Client: What is the starting design, and how does it sit?

The target is a plasmid stabilization protein from Flavobacteriales, possibly a single domain: MGYKLQISEAADSDITHAIAYYEHIRKGLSIDFELCLEEGYADILRTPLGYQYRYEEVRVKFIRRFPFGIHYLVEGTDIYVLSVFHTSQNPKKWTNRLSSE

The starting antibody Fv is: VH: DVQLQESGPGLVKPSQSLSLTCTVTGYSITSGHIWNWIRQFPGNELEWMGYIHSDGDTNYNPSLKSRISITRDTSKNQFFLQLNPVTTEDTATYYCARLNLDYGAFDYWGQGTLVTVSA VL: DIKMTQSPSLMSASPGEKVTMTCSASSSVRLLYWYQQKPRSSPKPWIYLASNLMSGVPARFSGSGSGTSYSLTISSMEAEDAATYYCQQKSGGLSTFGAGTKLEIK

Folding the sequences together gives this model.
């Protein structure tokens, strides 16, 4: 199956802010976050329809070690990452991005 | 209002030790953020030297290797730079600066102190 | 070791002109910052995380880029914008500054 994963500008900004946060907590922690994030992308690519809906058509893959979820849509063979949010973030923020995207 | 002020001798001889103090007011150096030394050479190039984190952990520029030490006195809300030994190439304006953890930028800087290394 | 190269080293612009300066990294970086420094003053934070203006920075400033190529743009030059601009990256606990772009008013 030839899925393509694309990261939205909004999700890229989420990732940059998370990386900045972990960079300043402890040496090397931001790198660990990036590795766990890449594992999450790989898991999504392997089973794009295997993760639960959280709201509307958006699916969430929670990454290992860090309290973040990758929020994405699947349209045909295209996967669109909408956000990378801390697990305690308000779900209504995700709905607003669906309206814009 | 957060303020940082560098102090120390402005003239140091080669092969000796450079010691500077940063006095911080308006924020406790143990309450958060990262406390840095940055220098600016006569040609205006900036070099990050190292930091002491609010938790006491340190990190140094590899180019300064074992010549640098950053310490603090939390009771006086001060942190210190020691660079030993120095050469004339260490002549620079030395700044202390706070890295704000919320956006990762150096948001408060001291006014800088010129240190000349000369025989 | 990541090297930061700023271009040009010196430029000038007339009031109202669009100004663009660049910052290139020897390998990919994600945490990119800009500082403004005027003579006899310490640097001031200007743009954080590539594109976000610090409080008090005029809206005519913008930042863009990713990976190895970043830029700072002034949409319409004003005399007060004459300064030296430094980019800076942070990765692995280490910070590296570019050599600066000096911007003069014509």
């Amino acid at each position: 199956m030839g899925y393509k994963l694309q990261i939205s500008e909004a999700a890229d900004s989420d990732i940059t802010h998370a990386i900045a946060y972990y960079e300043h907590i402890r040496k090397g922690l931001s790198i660990d976050f990036e590795l766990c994030l890449e594992e999450g992308y790989a898991d999504i690519l392997r089973t794009p329809l295997g993760y639960q809906y959280r709201y509307e058509e958006v699916r969430v893959k929670f990454i290992r070690r860090f309290p973040f979820g990758i929020h994405y849509l699947v349209e045909g063979t295209d996967i669109y990452v909408l956000s990378v949010f801390h697990t305690s973030q308000n779900p209504k923020k995700w709905t607003n991005r669906l309206s814009s995207e | 209002d957060v303020q940082l002020q560098e102090s120390g001798p402005g003239l140091v001889k080669p092969s000796q030790s450079l010691s500077l103090t940063c006095t911080v007011t308006g924020y406790s150096i143990t309450s958060g953020h990262i406390w840095n030394w940055i220098r600016q050479f006569p040609g205006n190039e900036l070099e990050w030297m190292g930091y002491i984190h609010s938790d006491g952990d340190t990190n140094y520029n590899p180019s300064l290797k074992s010549r640098i030490s950053i310490t603090r006195d939390t009771s006086k809300n001060q942190f210190f730079l020691q660079l030993n030994p120095v050469t004339t190439e260490d002549t620079a304006t030395y700044y202390c600066a706070r890295l704000n953890l919320d956006y990762g930028a150096f948001d408060y800087w001291g006014q800088g102190t010129l240190v000349t290394v000369s025989a | 070791d990541i090297k930061m190269t700023q271009s040009p080293s010196l430029m000038s612009a007339s009031p109202g002109e669009k100004v663009t300066m660049t910052c290139s990294a020897s390998s990919s970086v994600r945490l990119l910052y800009w500082y403004q420094q005027k003579p006899r003053s310490s640097p001031k934070p200007w743009i954080y995380l590539a594109s976000n203006l610090m409080s008090g920075v005029p809206a005519r400033f913008s930042g863009s880029g990713s990976g190895t190529s970043y830029s700072l743009t002034i949409s319409s030059m004003e005399a007060e914008d004459a300064a030296t601009y430094y980019c800076q990256q942070k990765s692995g606990g280490l910070s590296t500054f570019g050599a600066g772009t000096k911007l003069e008013i014509k």

Consultant: Every structure here is computed, and each effect on binding comes from a calculated interface score rather than an experiment. Numbering is sequential along each chain. Binder residues are marked VH or VL; unmarked residues are the target's.

The Fv lies along a target helix and the following loop. VL R30 forms a salt bridge with D12 and a hydrogen bond to T16, while VL L31 and VL L49 cover the helix around A20. VL G92 and VL G93 offer backbone hydrogen bonds to E23. VH I34, VH H53, VH L99, VH L101 and VL K90 surround H24, and CDR-H2 reaches K27. This is our initial baseline.

Client: How does a mutant with VH Y51->Q, VH T58->S and VL L31->F fare?

Consultant: It is far inferior by the score, and no reliable pose emerges. In the baseline, VH Y51 grazes K27, the VH T58 backbone bonds to it, and VL L31 in CDR-L1 rests against I19, A20 and E23. A rigid aromatic ring may fit that helix face poorly, but the three edits cannot be separated.

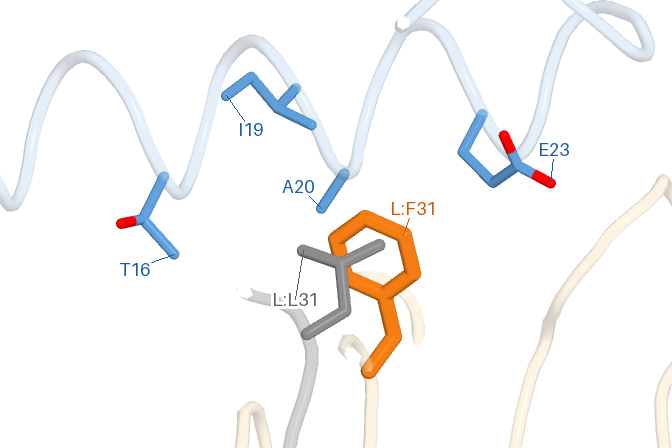
VL L31->F beside target T16, I19, A20 and E23, with the old side chain gray, the new one orange and target residues blue. Here and below, any dashes link polar atoms that lie close in one sampled model; the description keeps to bonds found in a majority of the models.

Client: What about VH I34->F, VH Y51->V, VH L101->N and VL S91->A?

Consultant: By the score this mutant falls far below the baseline, with no dependable pose. VH I34 in CDR-H1 and VH L101 in CDR-H3 both lean on H24, while the other two residues touch the target only lightly. Enlarging one neighbor of H24 and making another polar could disturb its pocket.

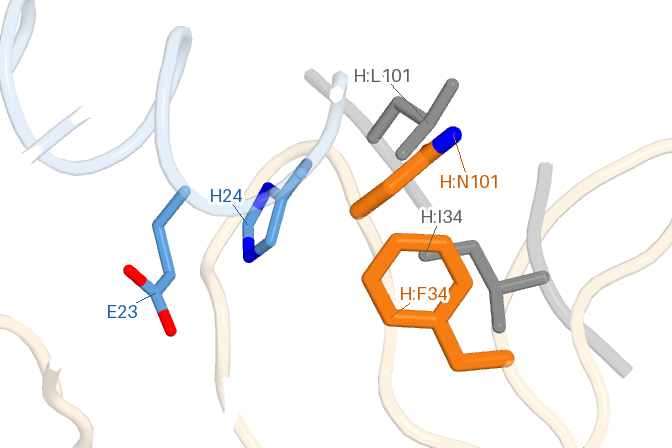
VH I34->F and VH L101->N near target E23 and H24.

Client: And VH L99->T with VH L101->A, in CDR-H3?

Consultant: The pair is superior by the score and becomes the baseline. Both leucines press on H24, whereas their smaller replacements only brush it, and VL G92 loses its bond to E23. Those contacts do not explain the gain, though relief of crowding is possible.

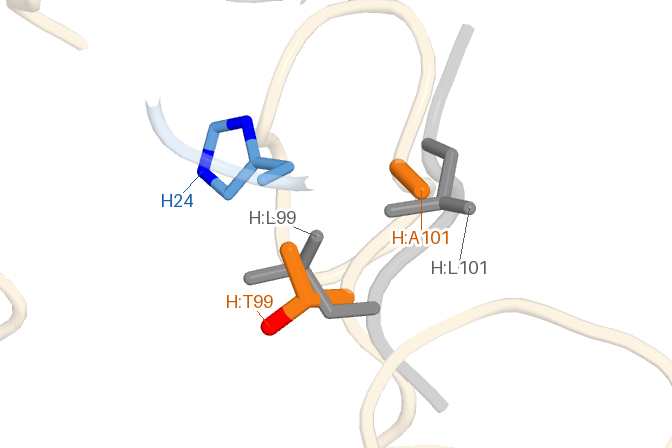
VH L101->A and VH L99->T around target H24.

Client: What happens with VL Y48->G, VL L49->M, VL N52->W and VL G93->H?

Consultant: The score rates it far inferior, and its placement is uncertain. In the baseline, VL L49 in CDR-L2 covers T16, H17 and A20, with framework VL Y48 and VL N52 skimming H17. Removing one ring and adding a larger one reshapes that surface, while VL G93, bonded to E23, gives up glycine's flexibility. Any of these could matter.

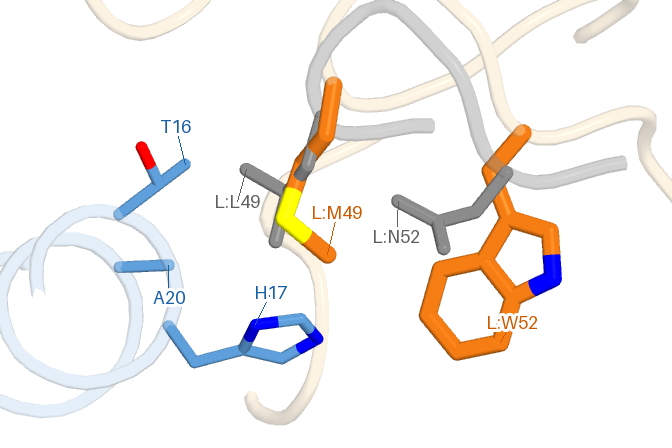
VL L49->M and VL N52->W facing target T16, H17 and A20.

Client: How about VH G32->D with VL G92->R?

Consultant: The mutant is about level by the score, so the baseline stays. VH position 32 has no lasting target contact either way. In CDR-L3, VL G92 only grazes E23 and K27, while arginine's long side chain reaches I31. That extra packing brings no evident net gain.

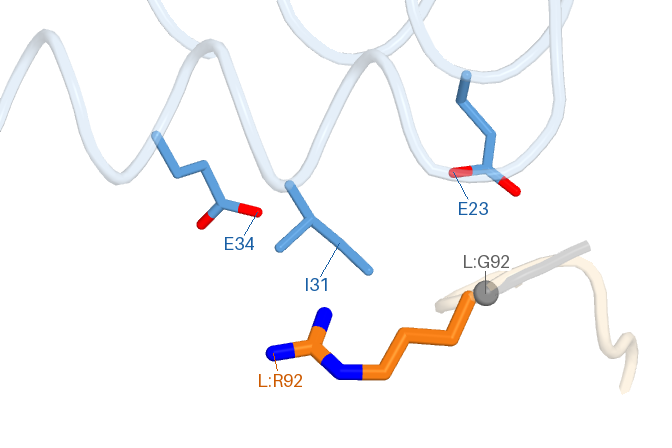
VL G92->R with target E23, I31 and E34.

Client: Suppose VL G92->R comes with VH I34->T and VH Y51->R?

Consultant: That combination is inferior by the score. VH T34 replaces packing on H24 with a hydrogen bond, VH R51 barely reaches E23 and H24, and VL R92 meets I31 and bonds to E23 through its backbone. However, VL K90 loses both its bond and its packing with H24, which may outweigh the additions.

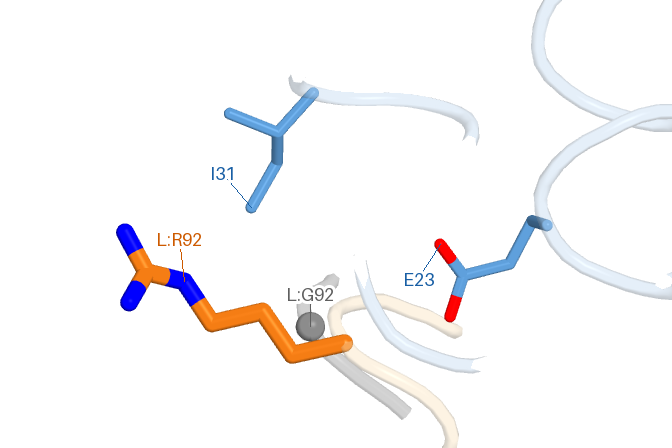
VL G92->R beside target E23 and I31.

Client: What of VH I34->T, VH T99->I, VH A101->F and VL K90->A?

Consultant: The score shows essentially no change, and we keep the baseline. The larger VH I99 and VH F101 pack against H24, the ring also reaching I25, and VL G92 regains its bond to E23. Meanwhile VH T34 and VL A90 retreat to light contact with H24, and the lysine's hydrogen bond disappears. Gains and losses may cancel.

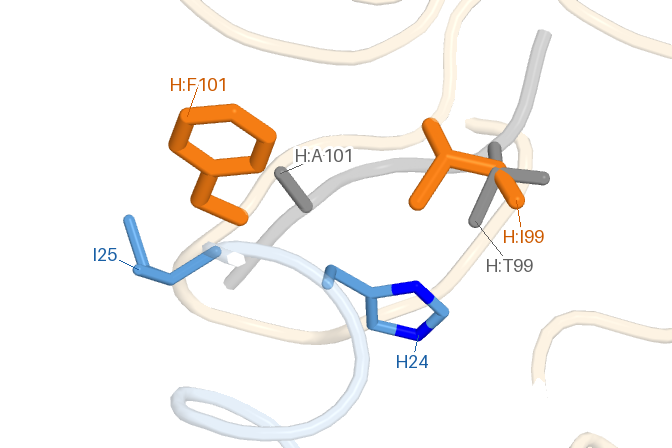
VH A101->F and VH T99->I near target H24 and I25.

Client: And VH G32->D, VH I34->T, VL K90->S and VL S91->K?

Consultant: This mutant is superior by the score, and all four edits join the baseline. VH D32 makes no steady contact, and VH T34 still packs on H24. In CDR-L3, VL S90 trades the lysine's bond to H24 for one to E23. VL K91, whose predecessor hardly touches E23, bonds to it through the backbone and reaches I31, and VL G92 bonds to E23 too. Surrounding the glutamate with hydrogen-bond donors plausibly helps, though no edit is isolated.

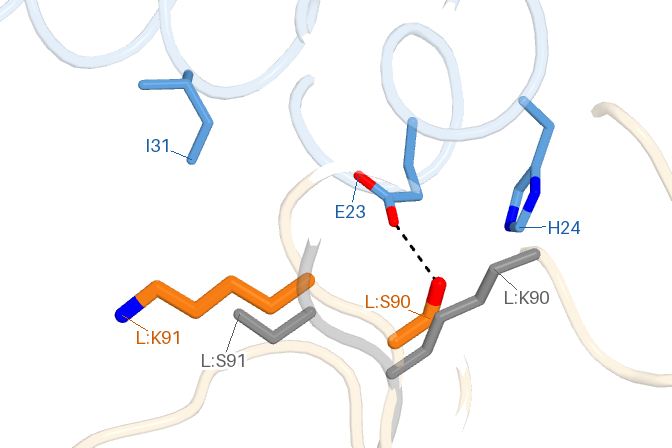
VL K90->S and VL S91->K with target E23, H24 and I31.

Client: What do VL L31->I, VL S90->I and VL G92->K do?

Consultant: They leave the mutant far inferior by the score. VL I31 keeps the leucine's partners, but VL I90 has no hydroxyl for E23. VL K92 reaches I31 while losing the backbone bond to E23, and VL K91 lets go of both residues. Stripping these polar partners from a charged side chain is a likely cost.

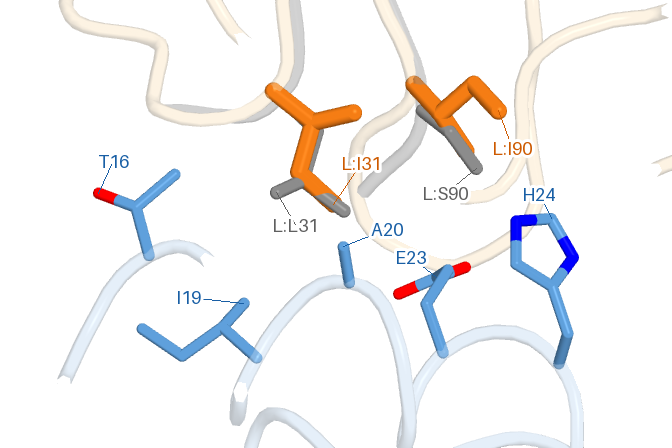
VL L31->I and VL S90->I along target T16, I19, A20, E23 and H24.

Client: How does VH Y51->R do with VH T58->Q and VL G92->R?

Consultant: By the score it is superior, so these three are carried forward. Where VH Y51 only skims E23 and K27, arginine forms a salt bridge with E23 and bonds to its backbone. VH Q58 adds a backbone bond to K27, and VL R92 keeps the glycine's bond to E23 while adding I31. VH D55 now pairs with R26, VH D57 rests on K27, and VL R30 also bonds to the D12 backbone, although VL S90 and VL K91 lose their bonds to E23. Both arginines also appear in an earlier inferior mutant, so their value seems to depend on their neighbors.

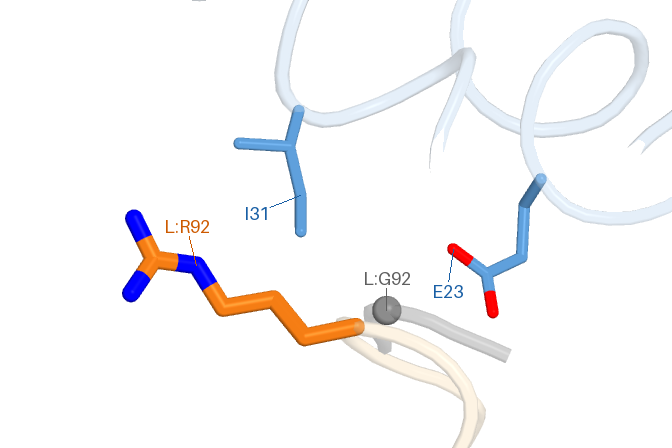
VL G92->R against target E23 and I31.

Client: What about VH H53->L and VL R30->Y?

Consultant: The result is far inferior by the score, without a trustworthy pose. In the baseline, VH H53 bonds to the H24 backbone and contacts R26 and K27, while VL R30 holds D12 and T16. Leucine's side chain cannot hydrogen-bond and tyrosine has no positive charge, so both ends of the site probably suffer.

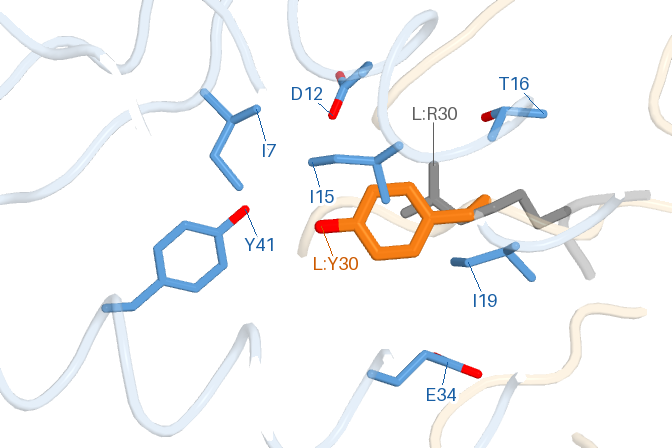
VL R30->Y among target I7, D12, I15, T16, I19, E34 and Y41.

Client: And VH T34->S, VH N59->D, VH T99->D and VH Y103->F?

Consultant: The score finds this mutant inferior. VH D99 adds a hydrogen bond to H24, and the light contacts at VH positions 59 and 103 persist. But VH S34 loses the threonine's bond to the H24 backbone, as does VH H53, and VH R51 releases E23. An added carboxylate near that glutamate might unsettle the network.

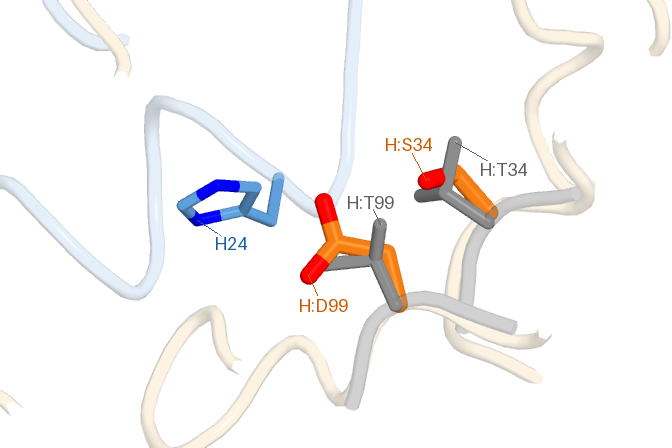
VH T99->D and VH T34->S around target H24.

Client: How do VH Q58->K, VH A101->V, VL R30->K and VL G93->N compare?

Consultant: Together they are inferior by the score. VL K30 preserves the salt bridge and the T16 bond but misses the D12 backbone. VH K58 loses the bond to K27, perhaps through like-charge repulsion, and VH D57 also leaves K27. VH V101 extends to Y21 and I25, and VL N93 to K27 and G28, yet these additions apparently do not compensate.

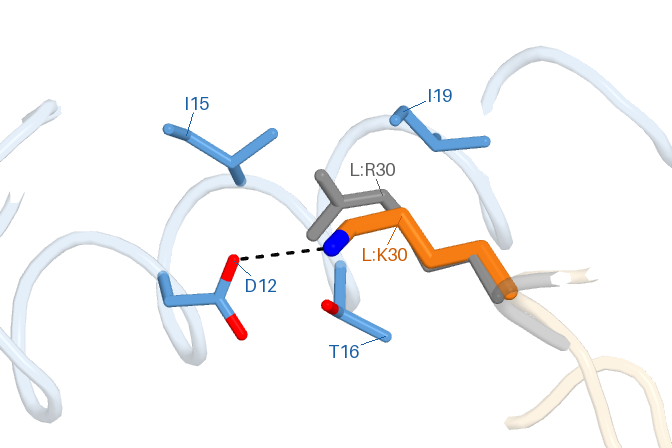
VL R30->K beside target D12, I15, T16 and I19.

Client: What follows from VH R51->L, VH N59->G and VH Y103->I?

Consultant: A mutant that is far inferior by the score. VH L51 cannot replace the arginine's charge or hydrogen bond at E23, and has no steady contact. VH G59 drops a faint contact with K27, which VH D57 and VH Q58 also lose, while VH I103 still just brushes A20. The loosening of CDR-H2 is the likeliest explanation.

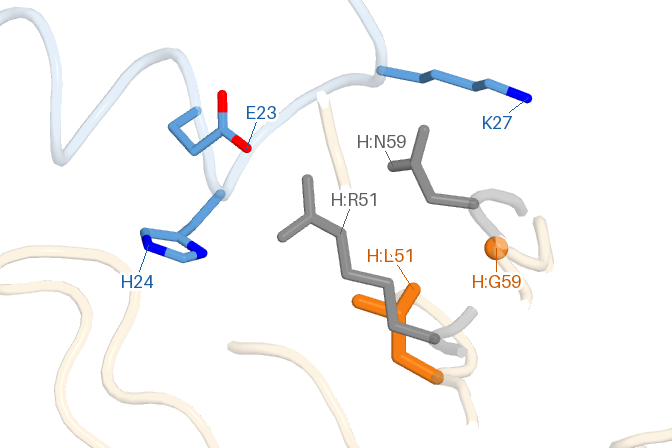
VH R51->L and VH N59->G near target E23, H24 and K27.

Client: What about VL L31->F, VL S90->R and VL L94->V?

Consultant: This one is far inferior by the score and has no settled pose. In the baseline, VL L31 lies on the helix, with VL S90 and VL L94 lightly touching E23. Two bulkier side chains may crowd that spot. Both mutants carrying VL F31 fare badly, though each has other edits.

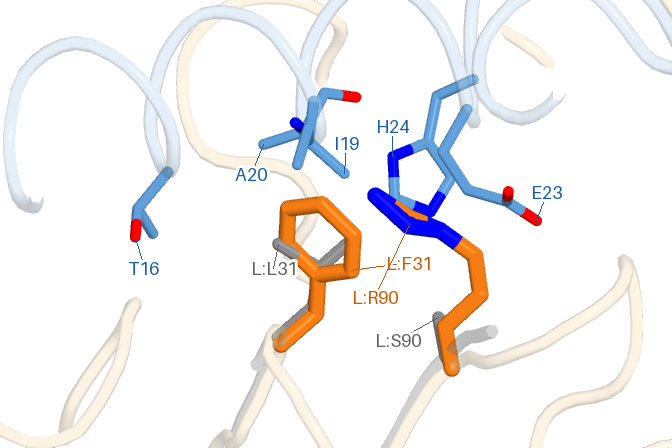
VL L31->F and VL S90->R, overlaid on the baseline pose, with target T16, I19, A20, E23 and H24.

Client: And VL R30->I, VL L49->Y and VL G93->H?

Consultant: Judged by the score, it is far inferior, and it adopts a different pose. VL I30 touches T16 and A20 but cannot pair with D12. VL Y49 keeps only H17 of the leucine's three partners, and VL H93 moves from E23 to H24 and R26. Losing the charge pair may let the Fv shift.

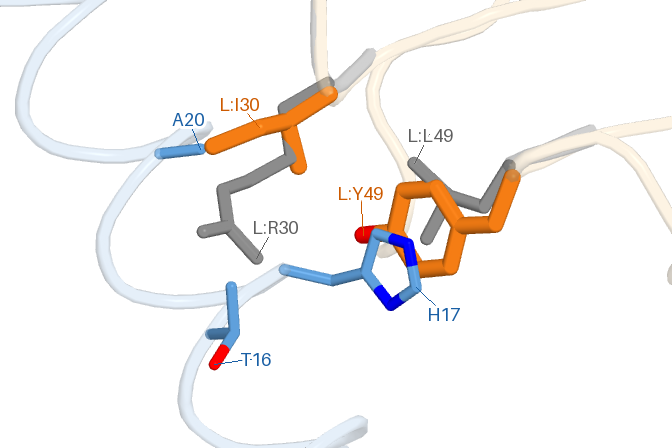
VL R30->I and VL L49->Y, with the old binder overlaid on the new pose, beside target T16, H17 and A20.

Client: How about VH T34->H, VH R51->Y, VH D57->F and VH Y103->F?

Consultant: The score puts it far below the baseline, and no convincing pose appears. Rings replace the threonine bonded to H24, the arginine paired with E23 and the aspartate beside K27, while VH Y103, barely touching A20, loses its hydroxyl. Extra bulk and lost charge complementarity could both contribute.

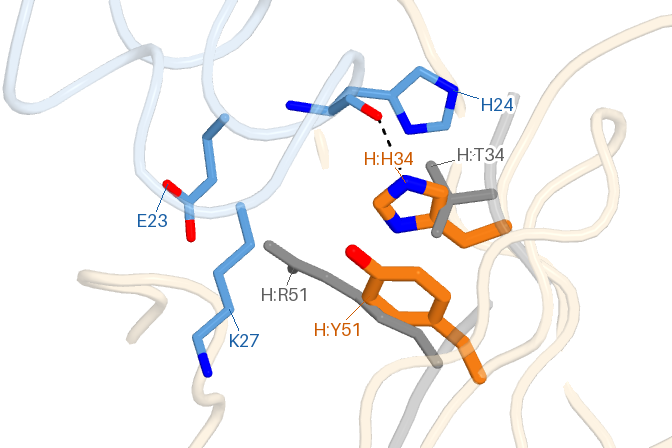
VH T34->H and VH R51->Y near target E23, H24 and K27.

Client: Which design is best overall?

Consultant: The baseline that combines VH G32->D, VH I34->T, VH Y51->R, VH T58->Q, VH L99->T, VH L101->A, VL K90->S, VL S91->K and VL G92->R. It is far superior to the start by the score, with a confidently predicted interface.

Its sequence is: VH: DVQLQESGPGLVKPSQSLSLTCTVTGYSITSDHTWNWIRQFPGNELEWMGRIHSDGDQNYNPSLKSRISITRDTSKNQFFLQLNPVTTEDTATYYCARTNADYGAFDYWGQGTLVTVSA VL: DIKMTQSPSLMSASPGEKVTMTCSASSSVRLLYWYQQKPRSSPKPWIYLASNLMSGVPARFSGSGSGTSYSLTISSMEAEDAATYYCQQSKRGLSTFGAGTKLEIK

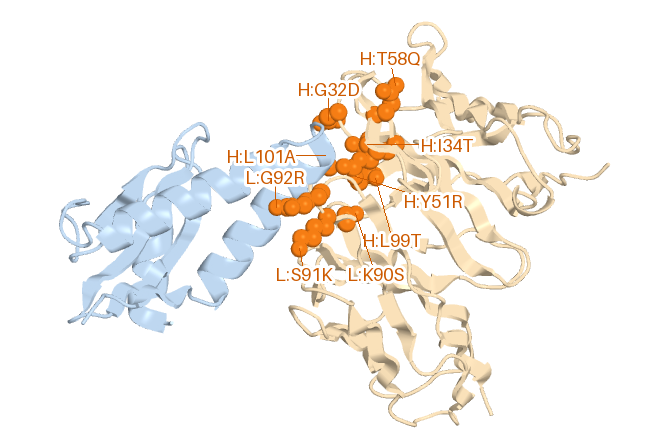
The final complex, with the target pale blue, the binder pale orange and side chains that differ from the start as orange spheres.

Client: So what does this target want from a binder?

Consultant: The predictions favor positive charge opposite its acidic residues: VL R30 at D12 and VH R51 at E23, the latter supported by backbone bonds from VL R92 and VL G93. Between them, they favor leucines at VL positions 31 and 49 on the helix face. Around H24, they favor compact VH T34, VH T99 and VH A101, with VH H53 bonding to its backbone. At the loop, VH D55 complements R26, while VH D57 and VH Q58 meet K27.

They argue against removing those charge pairs, putting aromatic rings in place of the two leucines or VH T34, and stripping hydrogen bonds from E23. Extra packing is no guarantee of better predicted binding. Since every mutant combines edits, these preferences are inferences about residues working together.